Fitting a nanobody to a DUF1934 protein

The site on this DUF1934 domain-containing protein from Bacillota is a largely hydrophobic surface, built from strands and loops and interspersed with polar and charged groups. A binder has to displace water from the nonpolar side chains while leaving the polar ones with hydrogen-bond partners, and here it must do so within the fold of a nanobody (VHH). All structures and changes in binding described here come from computation, not from measurement.

Target sequence: MRKEVLVTVRGTQTNDFGEQDTIELVTMGSYYLKNSSYYIVYNETELSGMEGTVTSVKAEADKVTVNRMGTSEMKHVFEEGVPDEGSYVTPFGQLFTSVFPRKVEVDLTDVGGSINLEYELALDRQRIGYNELCITVKEV

Starting nanobody: QLQLVESGGGLVQAGGSLRLSCTASGHAILMGWFRQGPGKEREFVAYIISASGSTYYADSVKGRFTISRDNAKNTLYLQMNSLKSEDTAVYYCAAIQYPFISGTVWGKGTRVTVSS

Co-folded model of the target and the binder:
């Protein structure tokens, strides 16, 4: 059963000097349960700079997979303490990405909820900083 | 929303030098330059990773162009030396701010014309 939901994606980046930048994007998406995993699926827009991309977030109890398909391609698995390596297709080229998840918190029910991820990020094996990603799902 | 404003374009003779600037309204983890010549598709020129200062160049500009960044001023530079007519293009600043949340942000461009 697919539900129409309001998806709020909030990201915070903290560099090694403690400087923070935050972004929040709000969009409409689909929310459903399949094989004991919740799925949050939404189309990216011009506001995110990824128009033509579909983002799928698969949430298990302690593991979250973020998959982008289309014009911006990326896939990463977030599991506490498990490094994940992948690629990030950009106009600059294909960048090597490394994610080091420190917190993976899934608080989802059939009516919505939240996912909270904290992770360190490296691009081309160069540390970028500490990141927080909060995805909130609310029935409309 | 991150905004990028390019400057420093102009007319220059072949063999000359020009320095482009791009001022960003906020921090970006990766910034770079692209260019689009007359009748051509936009192509990558160079990028720099803000945290490490590591740089990457297209083969066509390696050794002639130098990308740099002043983190305190949120300003990206492109020093272009030994300019050729093939370098004639609109040069665009570009940045990635939130790799898992948003895509690439683009400036409006600055025109560089290299005359013989």
């Amino acid at each position: 059963m697919r539900k129409e939901v309001l998806v709020t994606v909030r990201g915070t980046q903290t560099n090694d000097f403690g400087e923070q930048d935050t972004i929040e994007l709000v969009t409409m998406g689909s929310y459903y349960l399949k094989n004991s995993s919740y799925y949050i699926v939404y189309n990216e827009t011009e506001l995110s700079g990824m128009e033509g991309t579909v983002t799928s977030v698969k949430a298990e109890a302690d593991k979250v997979t973020v998959n982008r398909m289309g014009t911006s391609e990326m896939k990463h698995v977030f599991e506490e303490g498990v490094p994940d390596e992948g690629s990030y297709v950009t106009p600059f080229g294909q960048l090597f990405t490394s994610v080091f998840p420190r917190k993976v918190e899934v608080d989802l029910t059939d009516v919505g909820g939240s996912i909270n991820l904290e992770y360190e990020l490296a691009l081309d094996r160069q540390r970028i900083g500490y990141n927080e990603l909060c995805i909130t799902v609310k029935e409309v | 929303q991150l905004q990028l404003v390019e400057s420093g374009g102009g007319l220059v003779q072949a063999g000359g030098s020009l320095r482009l600037s791009c001022t960003a309204s906020g921090h970006a983890i990766l910034m770079g330059w692209f260019r689009q010549g007359p009748g051509k598709e936009r192509e990558f020129v160079a990028y720099i990773i803000s945290a490490s200062g590591s740089t990457y160049y297209a083969d066509s500009v390696k050794g002639r162009f130098t990308i740099s960044r002043d983190n305190a001023k949120n300003t990206l530079y492109l020093q272009m030396n030994s300019l050729k007519s093939e370098d004639t293009a609109v040069y665009y600043c570009a940045a990635i701010q939130y790799p898992f949340i948003s895509g690439t942000v683009w400036g409006k461009g600055t025109r560089v014309t290299v005359s013989s």

Residues are numbered sequentially along each chain, not by an antibody scheme. In the starting model, the binder's loop from Ile96 to Gly103 lies against the target's strands, while binder residues including Phe34, Phe44 and Trp106 gather around target Pro91 and Phe92. Each variant is compared with the current lead, which at first is the starting nanobody.

Thr104Arg replaces a binder threonine that rests against target Pro91. Predicted affinity is much lower, and the edit is dropped. Arginine still touches Pro91, but binder Ser52 and Ser54 lose their hydrogen bonds to target Gln126, and binder Ser102 leaves target Ser48. Although binder Pro99 gains a backbone hydrogen bond to target Arg68, the scattered losses suggest that the long, charged side chain shifts how the nanobody sits.

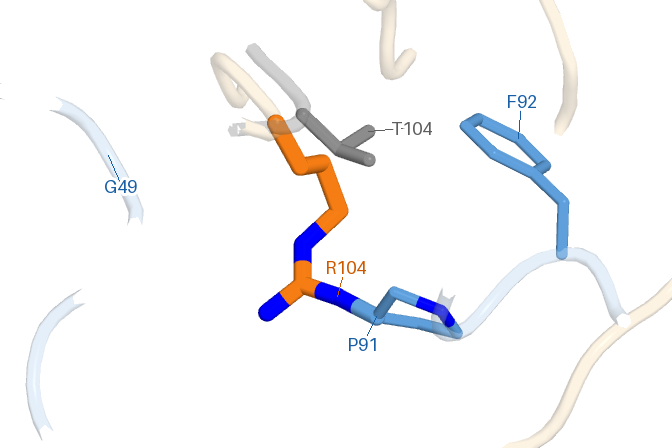
Thr104Arg, with the old side chain in gray, the new one in orange, and target Gly49, Pro91 and Phe92 in blue. Each close-up shows one of several predicted models, with close polar atoms joined by dashes; only those that persist from model to model count as bonds in the text.

Tyr56Phe removes the hydroxyl from a binder tyrosine that hydrogen-bonds to target Gln126. Predicted affinity is about the same, so tyrosine stays. Phenylalanine makes no lasting contact with the target. The lost bond is probably worth little, since binder Ser52 and Ser54 also serve Gln126.

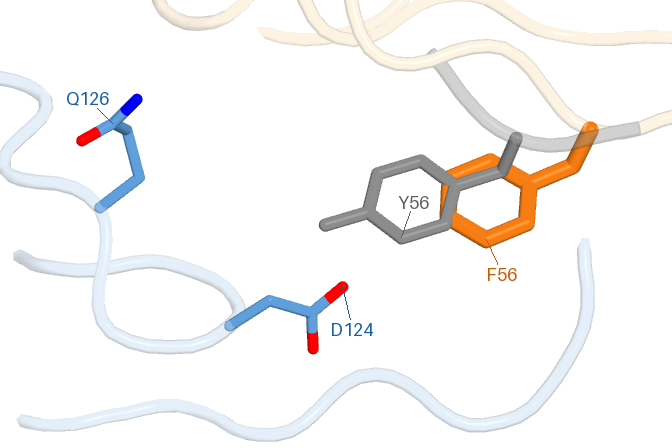
Tyr56Phe beside target Asp124 and Gln126.

Ile101Val shortens a binder side chain that lies against target Gly11, Ile23 and Leu133. The result is a predicted gain, and this variant becomes the current lead. Valine meets target Val9, Ile23 and Leu25. Its neighbors adjust too: Phe100 exchanges target Leu121 for Val66, Tyr98 reaches target Gly11, and the backbone hydrogen bond of Pro99 moves from target Tyr88 to Arg68. A smaller hydrophobic residue may let the loop settle more comfortably against the strands.

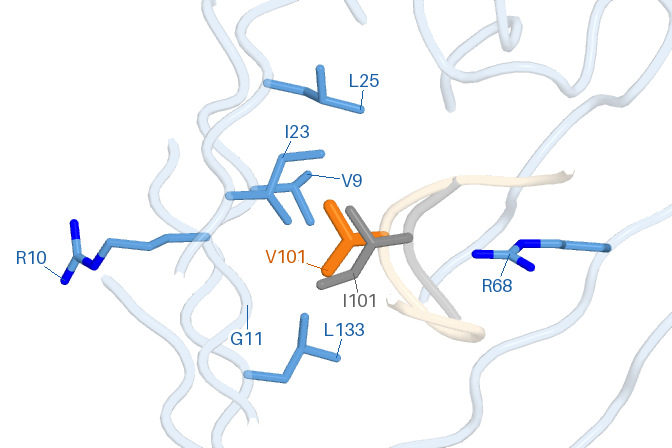
Ile101Val among target Val9, Gly11, Ile23, Leu25 and Leu133.

Val101Tyr puts an aromatic ring at the same position, where valine touches target Val9, Ile23 and Leu25. By the model, this variant is far less likely to bind, and valine is kept. Tyrosine reaches target Val9, Gly11, Ile23 and Leu133, but backbone hydrogen bonds from binder His27 to target Asp21 and from binder Gln97 to target Gln13 disappear. Bulk here seems to displace the nearby backbone, which fits the order of valine, then isoleucine, then tyrosine.

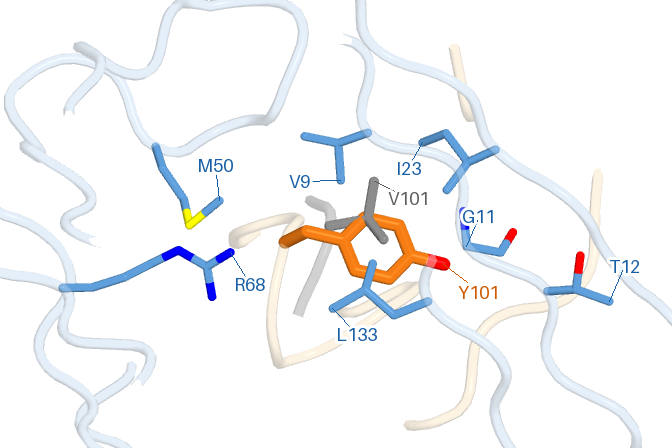
Val101Tyr with target Val9, Gly11, Ile23 and Leu133.

Gly32Glu adds an acidic side chain where the binder only grazes target Phe92. The edit is expected to reduce affinity and is set aside. Glutamate finds no stable partner on the target, and binder Leu30 and Phe34 lose touch with target Phe92 and Pro91, respectively. New contacts, including a hydrogen bond from binder Tyr47 to target Asp124, do not compensate. The added volume and charge probably disturb the nonpolar pocket around Phe92.

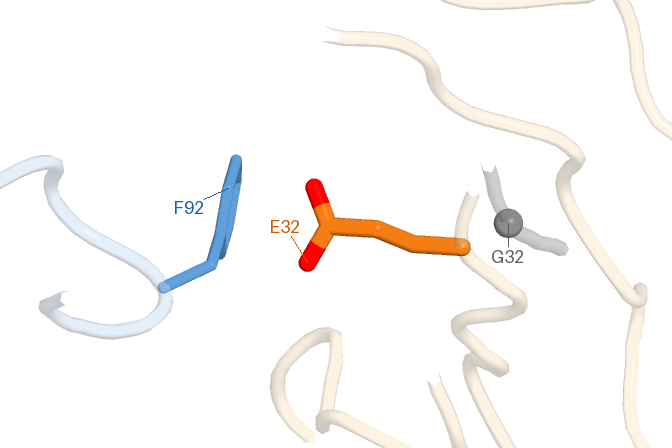
Gly32Glu next to target Phe92.

Ile96Leu moves the branch point of a binder side chain that contacts target Tyr88, Thr90 and Phe92. Predicted affinity hardly changes, and isoleucine remains. Leucine keeps only Phe92, while binder His27 gains contact with target Glu19 and Asp21. These changes may offset each other, or covering Phe92 may be the main job of this position.

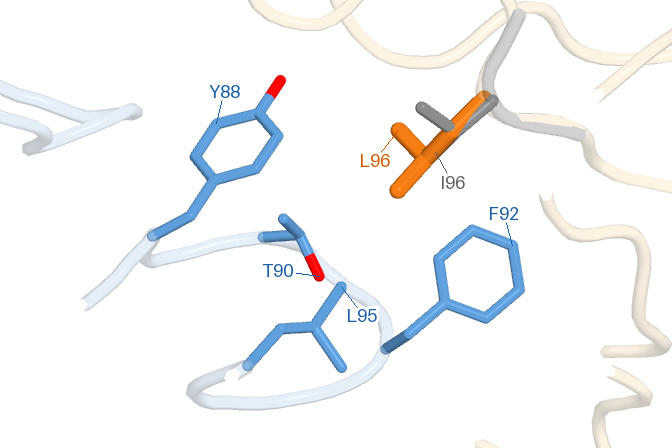
Ile96Leu with target Tyr88, Thr90, Phe92 and Leu95.

His27Phe changes a binder residue whose backbone hydrogen-bonds to target Asp21. The model finds binding about equally likely, so the current lead stands. Phenylalanine gives up that bond and lies against target Gln13 and Asn15, and binder Leu30 picks up target Leu123. This looks like an even exchange of a polar contact for packing.

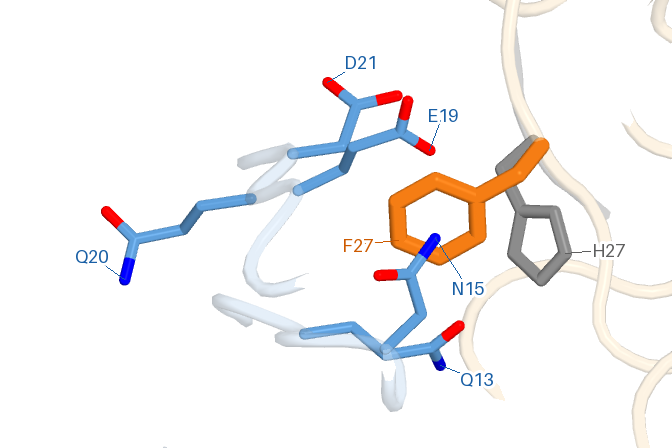
His27Phe near target Gln13, Asn15, Glu19 and Asp21.

His27Ser puts a small polar residue in place of the same histidine, with its backbone bond to target Asp21. There is no clear predicted gain or loss, and histidine stays. Serine also hydrogen-bonds to Asp21, which suggests that the histidine ring contributes little in this background.

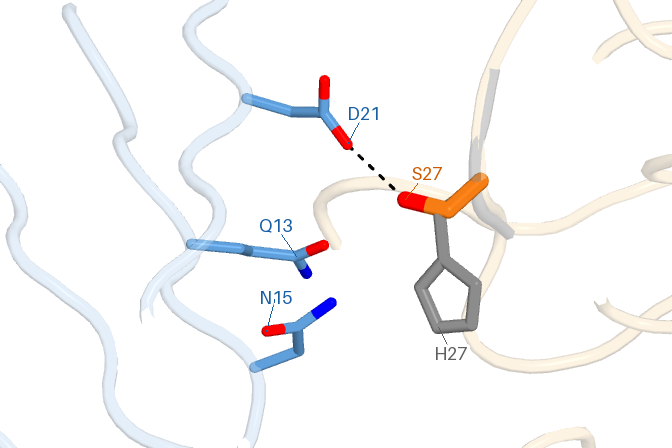
His27Ser near target Gln13, Asn15 and Asp21.

Met31Glu introduces a negative charge at a binder position in only marginal contact with target Phe92. Predicted affinity is higher, and the edit joins Ile101Val in the current lead. Glutamate is no more engaged with the target than methionine was. The difference appears at binder His27, which now lies against target Glu19 and Asp21 and adds a side-chain hydrogen bond to Asp21. The benefit is plausibly indirect, through the shape of the loop that carries both binder residues.

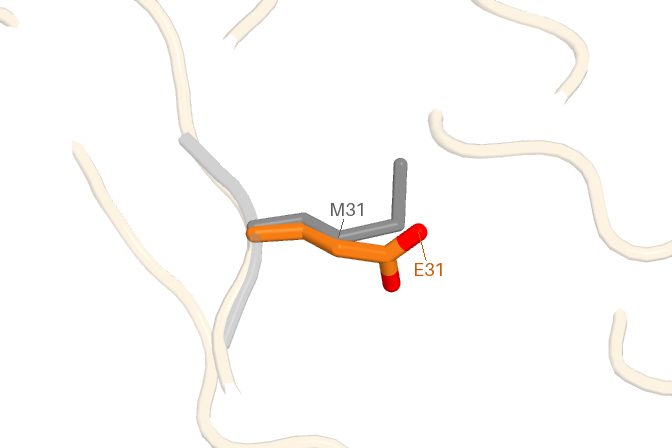
Met31Glu, with no target residue close enough to be drawn.

His27Ser is now made alongside Glu31, where the histidine touches target Glu19 and bonds to Asp21 through both backbone and side chain. This time there is a predicted loss, and histidine is retained. Serine scarcely reaches Asp21, and binder Tyr98 loses target Gly11. The ring apparently has a role that it lacked before, so an edit that is neutral in one background can be costly in another.

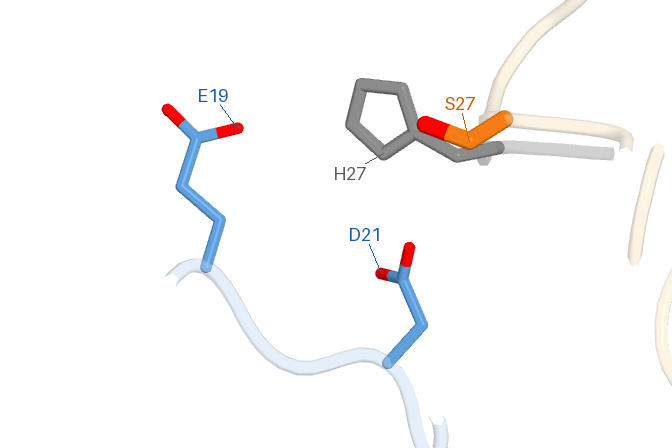
His27Ser beside target Glu19 and Asp21.

Tyr98Leu replaces a binder tyrosine that covers target Gly11, Thr12, Gln13, Ile23 and Asn131 and hydrogen-bonds to Tyr119 and the backbone of Glu132. Computed affinity is essentially unchanged, and the edit is not carried forward. Leucine loses Asn131 and the hydrogen bonds but keeps the other contacts, while binder Gln97 gains a bond to target Asp21 and contact with Ile23. The tyrosine's bonds may do little more than repay the cost of taking its hydroxyl out of water.

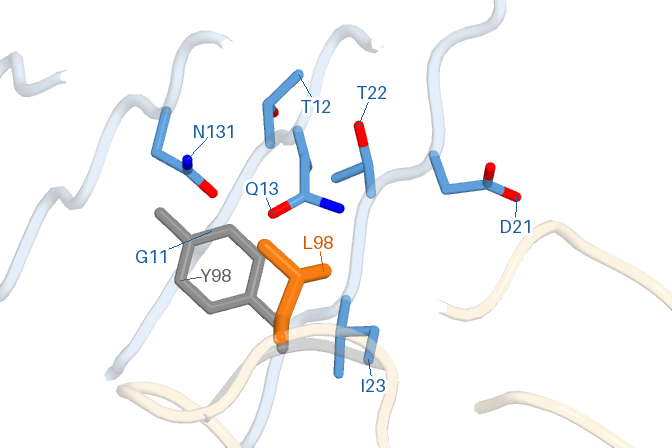
Tyr98Leu with target Gly11, Thr12, Gln13, Ile23 and Asn131.

Ile29Ser exchanges a hydrophobic binder residue, seated against target Leu123 and Ile128, for a small polar one. The variant is less likely to bind, by the model, so isoleucine stays. Serine hydrogen-bonds to target Gln13 instead, while binder His27 loses its side-chain hold on target Asp21 and binder Ser52 its bond to target Gln126. Despite some new contacts elsewhere, this suggests that isoleucine anchors its loop on a nonpolar patch in a way that serine cannot.

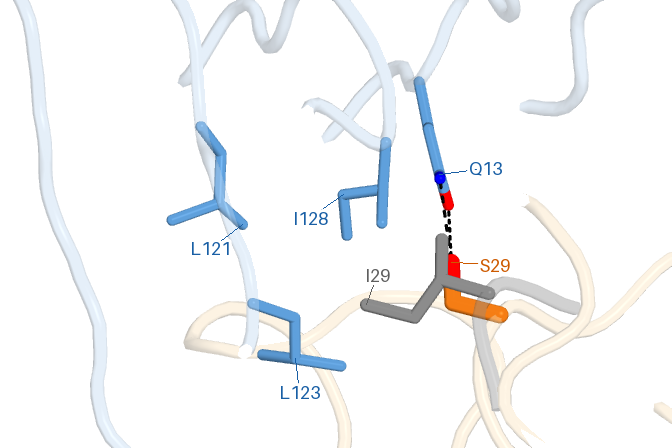
Ile29Ser with target Gln13, Leu121, Leu123 and Ile128.

Pro99Ile alters a binder residue that touches target Tyr88 and Leu121 and makes a backbone hydrogen bond to Arg68. Predicted affinity holds level, and proline remains. Isoleucine preserves these interactions and adds target Met74; nearby, binder Phe100 gains target Leu133 and binder Ile96 loses target Tyr88. The proline ring seems dispensable when another nonpolar residue can offer the same backbone bond.

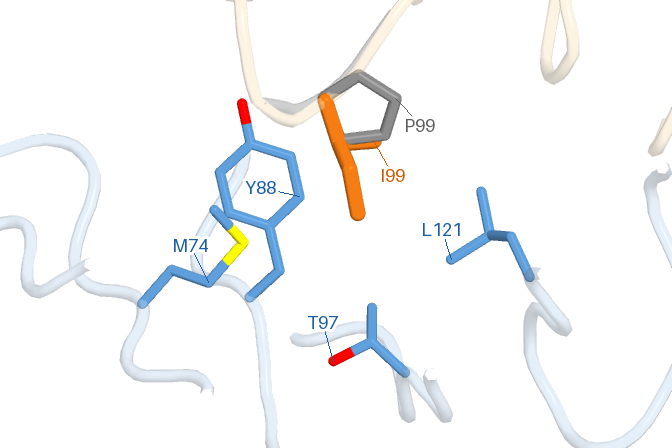
Pro99Ile among target Met74, Tyr88, Thr97 and Leu121.

Ala94Val enlarges a binder side chain whose methyl group meets target Phe92. Predicted affinity is lower, and the edit is discarded. Valine touches the same ring and nothing else changes, so the contacts do not explain the result. Crowding by the branched side chain is one possibility.

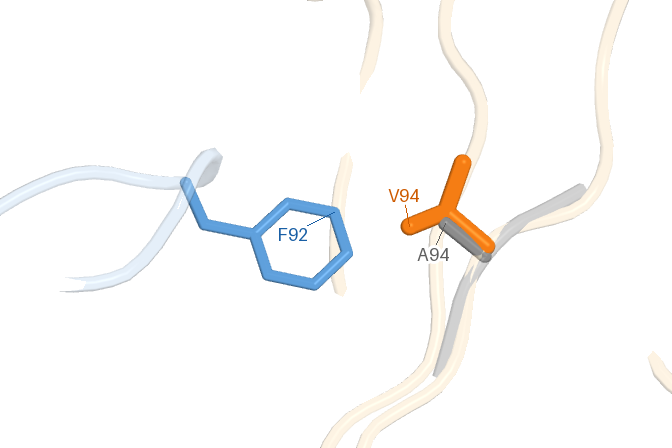
Ala94Val next to target Phe92.

Ala94Phe replaces that same alanine, against target Phe92, with an aromatic residue. A large predicted loss follows, and alanine is kept. The new ring contacts Phe92, but binder Ile96 no longer does. The penalty grows from valine to phenylalanine, which points to a pocket with little spare room.

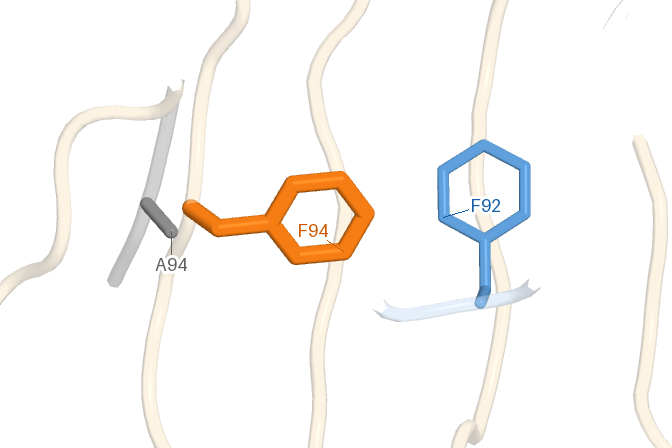
Ala94Phe next to target Phe92.

Tyr98Asn puts a short amide in place of the binder tyrosine that spans target Gly11 to Gln13, Ile23 and Asn131 and bonds to Tyr119 and Glu132. The edit is expected to enhance affinity and enters the current lead. Asparagine touches only target Ile23, while binder Gln97 gains Ile23 and binder Phe100 gains target Leu133. Removing the ring may help its neighbors fit, but size alone is not the answer, because leucine brought no predicted gain. Polarity or backbone preference could matter; the contacts leave this open.

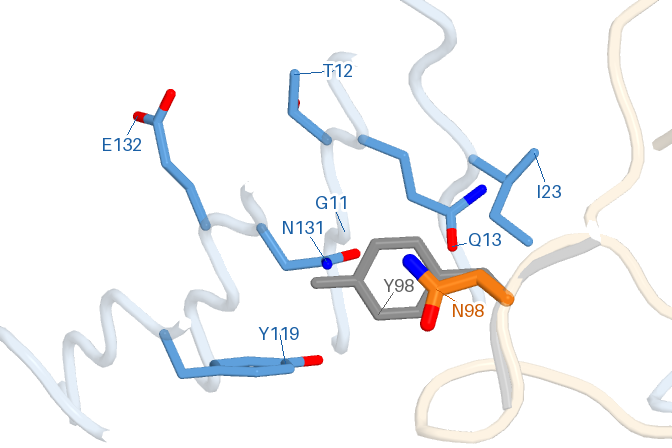
Tyr98Asn with target Gly11, Gln13, Ile23, Tyr119, Asn131 and Glu132.

Ile49Met gives a more flexible side chain to a binder position that only brushes target Leu123, Asp124, Gln126 and Ile128. Modelled affinity is about the same, and isoleucine stays. Methionine settles against Leu123 and Gln126, and binder Val101 picks up target Leu25 again. In return, binder Leu30, Ala51 and Ser54 lose their respective contacts with target Leu123, Ile128 and Gln126, so the interactions appear to be redistributed with no net benefit.

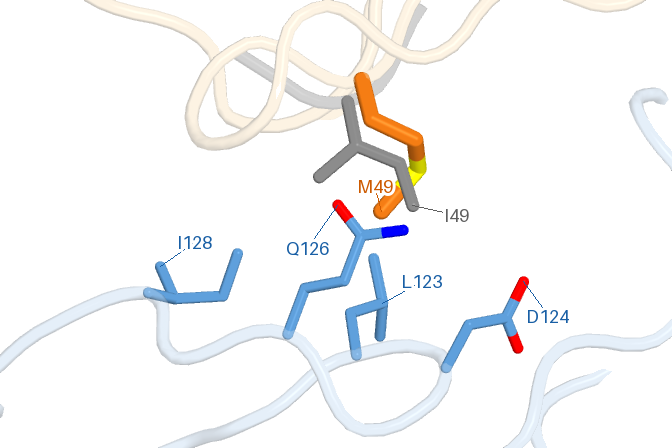
Ile49Met with target Leu123, Asp124, Gln126 and Ile128.

Gly32Tyr places a large ring at the binder glycine that lies just within reach of target Phe92. Predicted affinity falls steeply, and glycine remains. Tyrosine contacts Phe92, but binder Ala94 and Ile96 both lose it, and binder Leu30 loses target Leu123. Taken with Gly32Glu, this suggests that glycine is useful for the space it leaves for the target's ring.

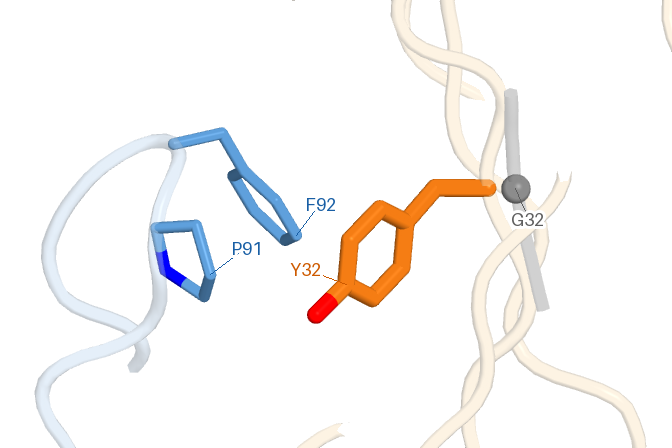
Gly32Tyr beside target Pro91 and Phe92.

The best design of the series carries Met31Glu/Tyr98Asn/Ile101Val. Its predicted affinity is much higher than that of the starting nanobody, and its interface is modelled with confidence.

Final nanobody: QLQLVESGGGLVQAGGSLRLSCTASGHAILEGWFRQGPGKEREFVAYIISASGSTYYADSVKGRFTISRDNAKNTLYLQMNSLKSEDTAVYYCAAIQNPFVSGTVWGKGTRVTVSS

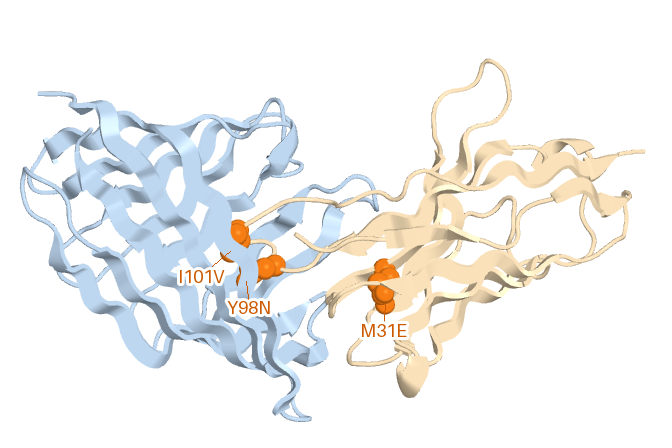
The whole final complex, with the target in pale blue, the binder in pale orange, and the side chains changed by Met31Glu/Tyr98Asn/Ile101Val as orange spheres.

The predictions favor a binder that offers target Pro91 and Phe92 a hydrophobic pocket with room to enter. Binder Leu30, Phe34, Phe44, Tyr47, Ile96 and Trp106 line it, while positions 32 and 94 do best as glycine and alanine. Against the target's strands, binder Phe100 sits in a broad, mostly nonpolar cavity, though no variant tests it. Around it, the predictions prefer a compact valine at 101, accept proline or isoleucine at 99, and favor asparagine over tyrosine or leucine at 98.

Elsewhere, they favor a hydrophobic residue at binder position 29 for target Leu123 and Ile128, and glutamate at 31 together with histidine at 27, which faces target Glu19 and Asp21. Binder Ser52 and Ser54 supply hydrogen bonds to target Gln126, while the hydroxyl of binder Tyr56 appears optional. The changes to avoid, by the model, are added bulk at binder positions 32, 94 and 101, an acid at 32, arginine at 104 and serine at 29. A larger side chain that touches this target is no help if it displaces the neighbors that already fit.